# Exploring a nanobody interface with an RloB domain

The target is an RloB domain-containing protein from Streptosporangiaceae.

Target sequence: MTVGMLLSFRTANRRRNLDDYDESDEVWCVLDTELDSNLTGRMLAKAGGKVRLALSTPCFDFWLLLHHKDHRAPFQAAGDAEKALKCVLPGWSKGNTRFADFRDGVDDACRRAKAADPEGENHMRNPSTSVWRLVESIQASAKA

Starting nanobody, numbered sequentially along its chain: EVQLVESGGGLVQAGGSLRLSCVASGIIRYNRLMAWYRQPPGNERDWVATILGSLTFYADSVKGRFTVSRDNAKNTLYLQMNSLEPEDTATYYCWDYYDFIWGQGTLVTVSS

Here is the predicted structure of the unmutated complex.
């Protein structure tokens, strides 16, 4: 059984309250690969054509870590990303994730993630994350 | 903008072979995540195969009979289908996870 969790949430596109116009919502799933290519393949099979995907290898904790540190070395296991994050944020836990701890680091996280995987396509690269694509989608919706 | 066009479908007898092609209008990069899906008549789209870089994944029902591959120089994704069965009858779709788009589909009919 995987110790990591499938983390999914939805992001609504900005709805236009213009006369006869209404945009469709975007739905995103934020998923961990956990360094497991078979699990990742099965997740991709289920998601095709239904939701947009933001994948993190080994897990979302790596995306969070990039807000504070430009980490490039491969992780041995998914739990090691969580440990690395706790080292930079000793008070952090999955049940105690505060926006203030990450707010000022979002641009750095995106830049660091893109530097390692410019298109957000190399989902099994250890480490990697395409969560920056979700962030850009949210930012593009806000400008519209 | 990426556009996907499937081809190679047709009528084939059980036990036969067919190769489907999906031509992309953009650059197919090494790591671009793409897949084949199929929609049997009156049913939902079912996953067939996925290619992620050098990794390939297959539905249990097609393992050993189907092979997904790509030619980046031709921006083309392939599905080689061997030992076809009537249950393989479906419209086959190419899917691009990066741009979140489907092709228009190509019909494969496998007769008994």
């Amino acid at each position: 059984m995987t110790v990591g969790m499938l983390l999914s949430f939805r992001t609504a596109n900005r709805r236009r309250n213009l006369d006869d116009y209404d945009e469709s919502d975007e739905v995103w799933c934020v998923l961990d690969t956990e360094l497991d290519s078979n699990l990742t393949g099965r997740m991709l099979a289920k998601a095709g054509g239904k939701v947009r995907l933001a994948l993190s290898t080994p897990c979302f904790d790596f995306w969070l870590l990039l807000h504070h540190k430009d980490h490039r070395a491969p992780f041995q296991a998914a739990g090691d990303a969580e440990k690395a994050l706790k080292c930079v944020l000793p008070g952090w836990s999955k049940g105690n994730t505060r926006f203030a701890d990450f707010r000022d680091g979002v641009d750095d996280a995106c830049r660091r993630a893109k530097a390692a995987d410019p298109e957000g396509e190399n989902h099994m690269r250890n480490p990697s994350t395409s969560v920056w694509r979700l962030v850009e989608s949210i930012q593009a919706s806000a400008k519209a | 903008e990426v556009q996907l066009v499937e081809s190679g479908g047709g009528l084939v007898q059980a036990g036969g072979s067919l190769r489907l092609s999906c031509v992309a209008s953009g650059i197919i990069r090494y790591n671009r995540l793409m897949a084949w899906y199929r929609q049997p008549p009156g049913n939902e789209r079912d996953w067939v195969a996925t290619i992620l870089g050098s990794l390939t994944f297959y539905a249990d029902s097609v393992k050993g009979r189907f092979t997904v591959s790509r030619d980046n120089a031709k921006n083309t994704l392939y599905l080689q289908m061997n030992s076809l069965e009537p249950e393989d009858t479906a419209t086959y779709y190419c899917w691009d996870y990066y741009d979140f788009i489907w092709g228009q589909g190509t019909l494969v009919t496998v007769s008994s």

All structures and binding outcomes here come from computer prediction rather than measurement.

## 1. What does serine do at position 29?

R29S, in the binder's CDR1, makes little difference to predicted binding. The arginine forms salt bridges with target E119 and E121, whereas serine only hydrogen-bonds to E121. Binder R32 also loses a backbone hydrogen bond there. These salt bridges seem dispensable, and the starting design remains the current lead.

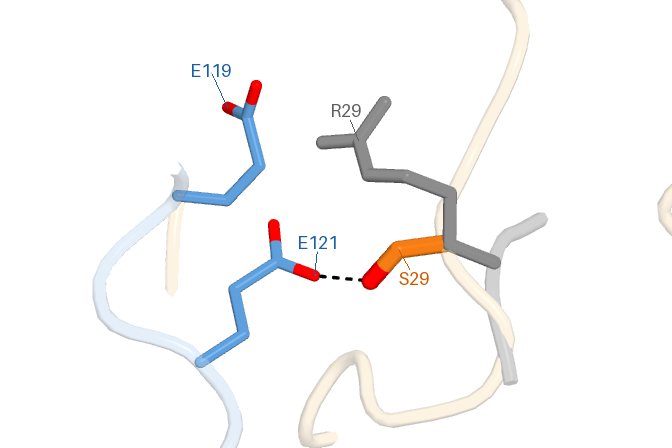
R29S near target E119 and E121, with the old side chain gray, the new one orange and target residues blue. The close-ups each come from a single predicted structure, whose polar contacts are dashed; the discussion ignores those that don't recur across predictions.

## 2. How do two changes in CDR2 fare?

With G53E and F57W, the mutant is predicted to bind far better and becomes the current lead. Binder F57 rests on target helix residues S37 and G41. Tryptophan, larger and able to donate a hydrogen bond, covers G41 and L44 and hydrogen-bonds to S37, including its backbone.

Binder E53 only grazes target N122, while binder N31 gains a hydrogen bond to N122 and binder L55 meets target M124. Tryptophan looks the likelier contributor, but neither change is tested alone.

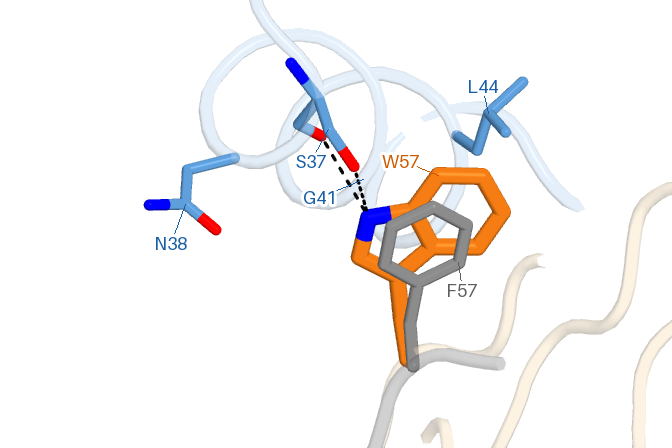
F57W beside target S37, N38, G41 and L44.

## 3. What happens with asparagine at position 97?

Y97N, in CDR3, is predicted to bind better and joins the current lead. Tyrosine lies against target L44, G48 and L53 and hydrogen-bonds to the L44 backbone. The shorter asparagine bonds instead to the backbone of L53, in a strand. Binder R32 gains a salt bridge to target E121, and binder Y37 shifts a hydrogen bond from target A45 to G49, so the benefit may be spread across the interface.

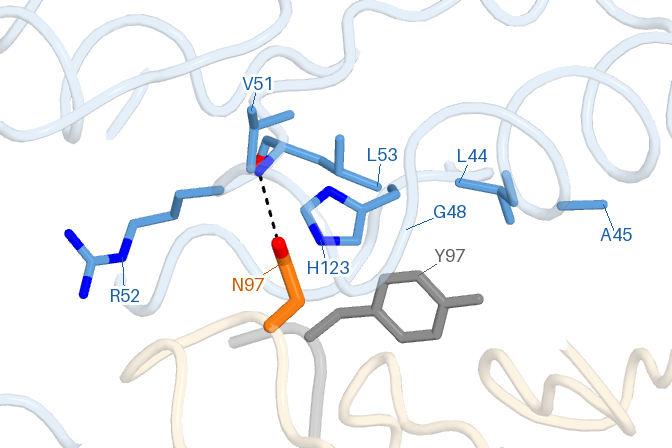
Y97N among target L44, G48, L53 and their neighbors.

## 4. What about tryptophan at 55 and proline at 100?

Predicted binding is far worse with L55W and F100P. In CDR2, tryptophan retains leucine's contact with target M124 and adds S37. In CDR3, phenylalanine spans target G49, K50, V51 and R52, but proline reaches only R52. That shrunken contact is the likelier cause, though this pair cannot settle it.

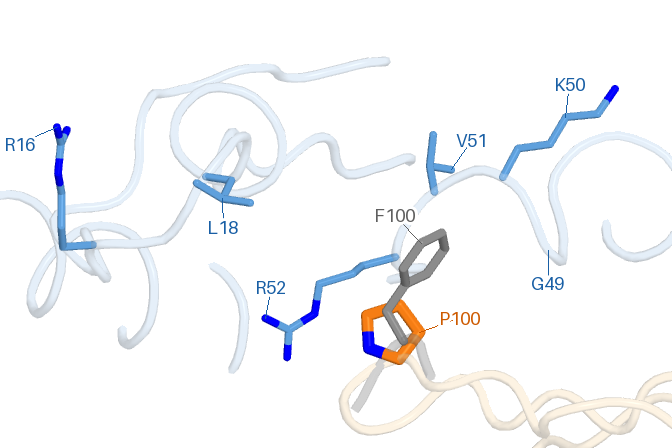
F100P next to target G49, K50, V51 and R52.

## 5. How does CDR3 respond to leucine and valine?

The mutant carrying Y98L and I101V is predicted to bind worse. Binder Y98 contacts target E121 and R133, with a backbone hydrogen bond to R133; leucine keeps only the packing against R133. Neither residue at binder position 101 makes steady contact, which suggests position 98 matters more.

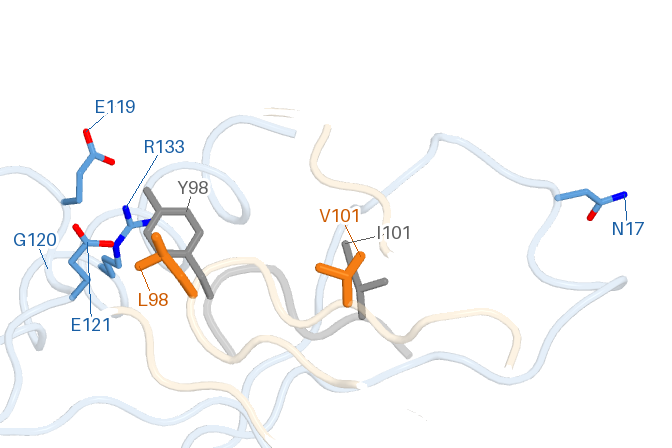
Y98L and I101V, with target E119, E121 and R133.

## 6. What does proline at 100 do alone?

F100P by itself is predicted to bind far worse. Contact with target G49 through V51 disappears again, and binder N97 loses its hydrogen bond to target L53. Proline lacks the broad aromatic face and constrains the backbone, either of which could account for the drop.

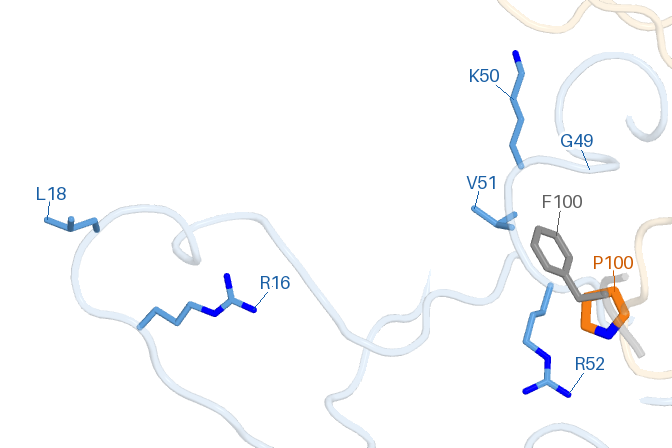
F100P by the target stretch from G49 to R52.

## 7. What if tryptophan at 55 accompanies tyrosine at 97?

Combining L55W with N97Y leaves predicted binding about level, and the current lead stays. Binder W55 again touches target S37 and M124, while Y97 trades asparagine's hydrogen bond to target L53 for one to L44. Since asparagine previously beat tyrosine, the tryptophan may be compensating, and it seems at least tolerated.

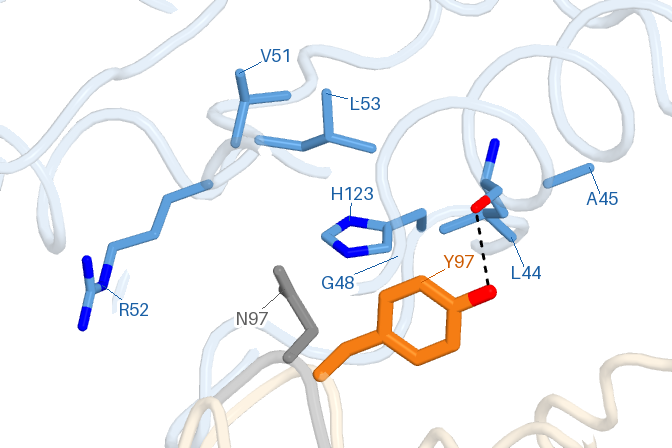
N97Y with target L44, A45, G48 and L53.

## 8. How do amides compare with aromatics at 95 and 100?

W95N with F100Q is predicted to bind far worse. In the current lead, these CDR3 rings cover target G48 through R52, with binder W95 on G48 and G49. Glycines leave backbone exposed for flat rings to lie on, a role small polar amides probably fill poorly. The mutant has no reliable pose, so its contacts are unknown.

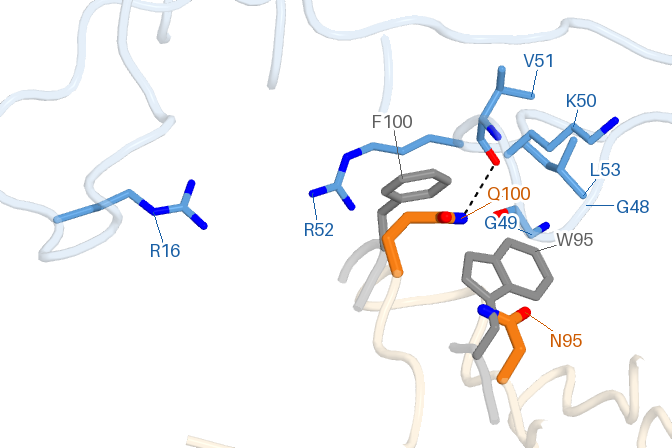
W95N and F100Q along target G48 to L53.

## 9. What does glycine do at position 29?

R29G is predicted to bind about as well as the current lead, which is retained. The binder's salt bridges from this position to target E119 and E121 vanish, leaving a faint touch on E121. As with serine, the loss costs little, perhaps because water competes for these charges.

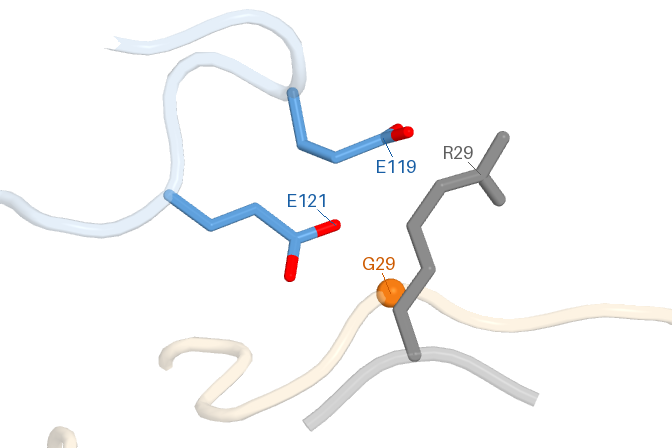
R29G near target E119 and E121.

## 10. What comes of lysine at 33 and tyrosine at 99?

For L33K with D99Y, the prediction is far worse binding, with no dependable pose. Binder L33, in CDR1, sits against target L44, while D99, in CDR3, just brushes target R52. Putting a charge against leucine is plausibly costly, but either change could be responsible.

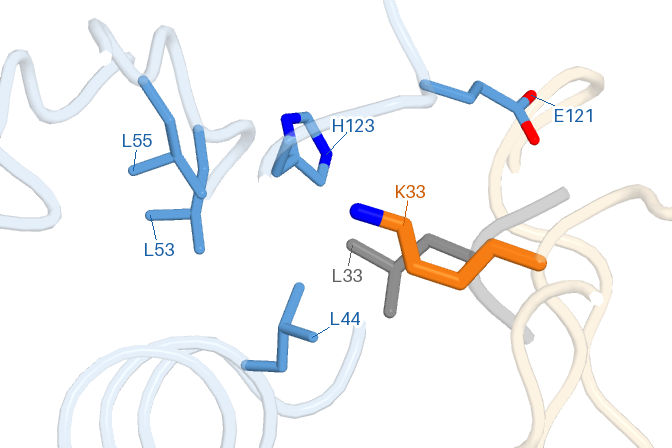
L33K near target L44, L53 and H123.

## 11. What does leucine at 98 do alone?

On its own, Y98L is predicted to bind worse, so the earlier decline does not require I101V. This time leucine touches both target E121 and R133, but the backbone hydrogen bond to R133 is again missing. A purely hydrophobic side chain may be a poor match for these charged neighbors.

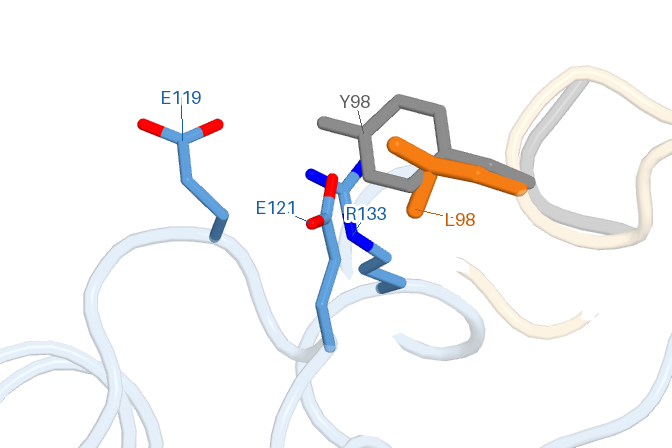
Y98L beside target E119, E121 and R133.

## 12. How about phenylalanine at 52 and serine at 99?

L52F and D99S together are predicted to bind far worse. Binder L52, in CDR2, nestles against target H123 and M124, where a rigid ring might not fit. Serine also removes a negative charge near target R52. With no trustworthy pose, both explanations remain tentative.

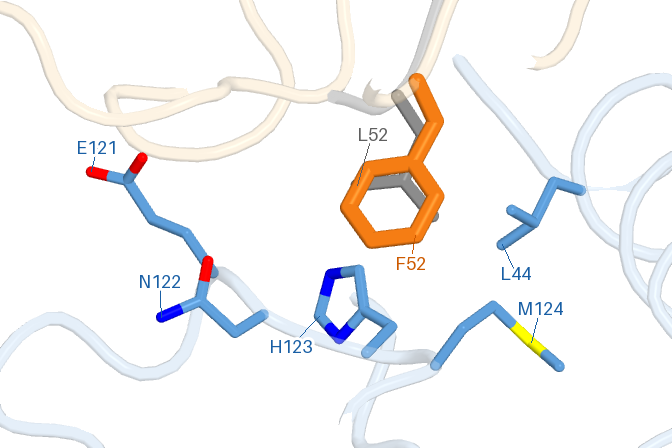
L52F next to target N122, H123 and M124.

## 13. What if tyrosine at 97 accompanies glutamate at 98?

The N97Y and Y98E mutant is predicted to bind better, making it the current lead. Binder Y97 regains its hydrogen bond to the target L44 backbone. Binder E98 keeps tyrosine's backbone hydrogen bond to target R133, adds a salt bridge with it and hydrogen-bonds to H123. These gains apparently outweigh the like charge of nearby target E121.

Only Y98E separates this design from mutant 2, which it surpasses, so the glutamate can be credited.

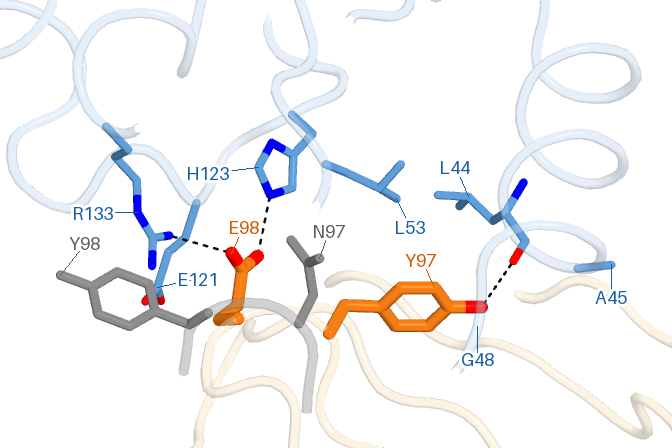
N97Y and Y98E with target L44, L53, E121, H123 and R133.

## 14. How do aspartate at 31 and phenylalanine at 52 fare?

N31D plus L52F is predicted to bind far worse, and no convincing pose emerges. Binder N31, in CDR1, has no steady contact in the current lead, whereas L52 touches target H123 and M124. L52F now features in two large declines, making it a suspect, although aspartate could also be repelled by target E121.

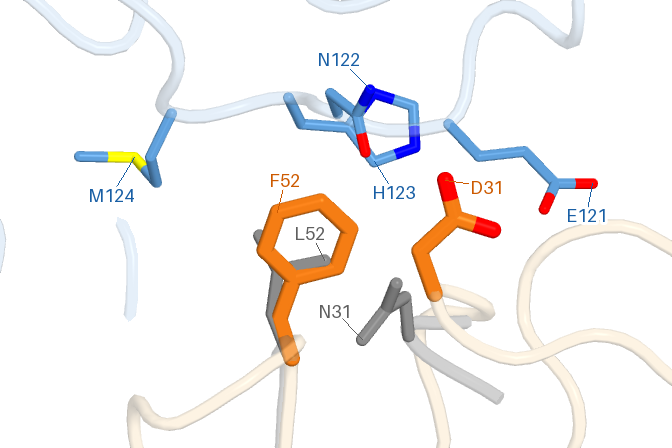
L52F and N31D, overlaid on the earlier design's pose, near target E121 to M124.

## 15. What about methionine at 97 and histidine at 99?

Far worse binding is predicted for Y97M with D99H, again without a reliable pose. Methionine cannot make the side-chain hydrogen bonds available to tyrosine or asparagine at binder position 97. Histidine removes the negative charge near target R52. Every mutant replacing binder D99 fares badly, but always alongside another change.

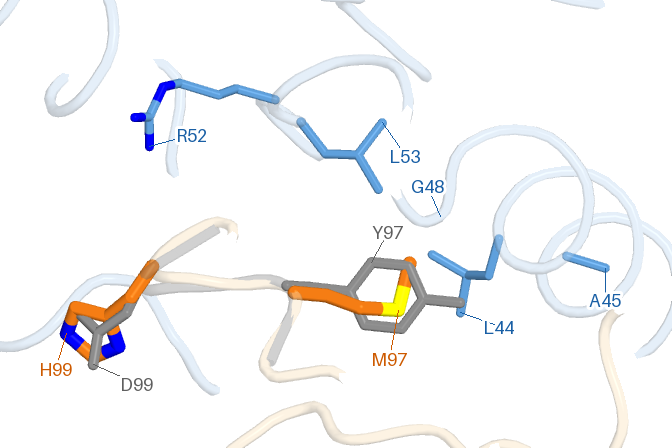
Y97M and D99H, overlaid on the earlier design's pose, near target L44, R52 and L53.

## What does this target want from a binder?

The best design is mutant 13, which carries G53E, F57W and Y98E. It is predicted to bind far better than the start, with a confidently modelled interface.

Final sequence: EVQLVESGGGLVQAGGSLRLSCVASGIIRYNRLMAWYRQPPGNERDWVATILESLTWYADSVKGRFTVSRDNAKNTLYLQMNSLEPEDTATYYCWDYEDFIWGQGTLVTVSS

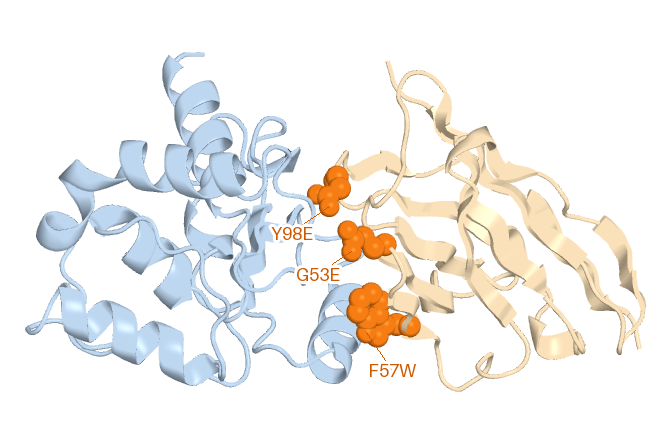
The final complex, with the target pale blue, the binder pale orange and side chains that differ from the start as orange spheres.

The predictions favor aromatic cover for the target's helix and the glycine-containing loop after it. Binder W57 lies on target G41 and L44, while binder W95, F100 and W102 cover target G48 through R52. The binder's framework contributes too, with W47 on target A45 and Y37 hydrogen-bonding to the backbone nearby.

At binder position 97, they favor a side chain that can hydrogen-bond to target backbone, either tyrosine or asparagine. At 98, glutamate facing target R133 and H123 beats tyrosine, which beats leucine. Binder position 29 is forgiving despite its initial salt bridges.

The clearest changes to avoid in the binder are F100P and Y98L. Evidence from paired changes also suggests keeping its L33 against target L44, its L52 against target H123 and M124, and its D99 near target R52.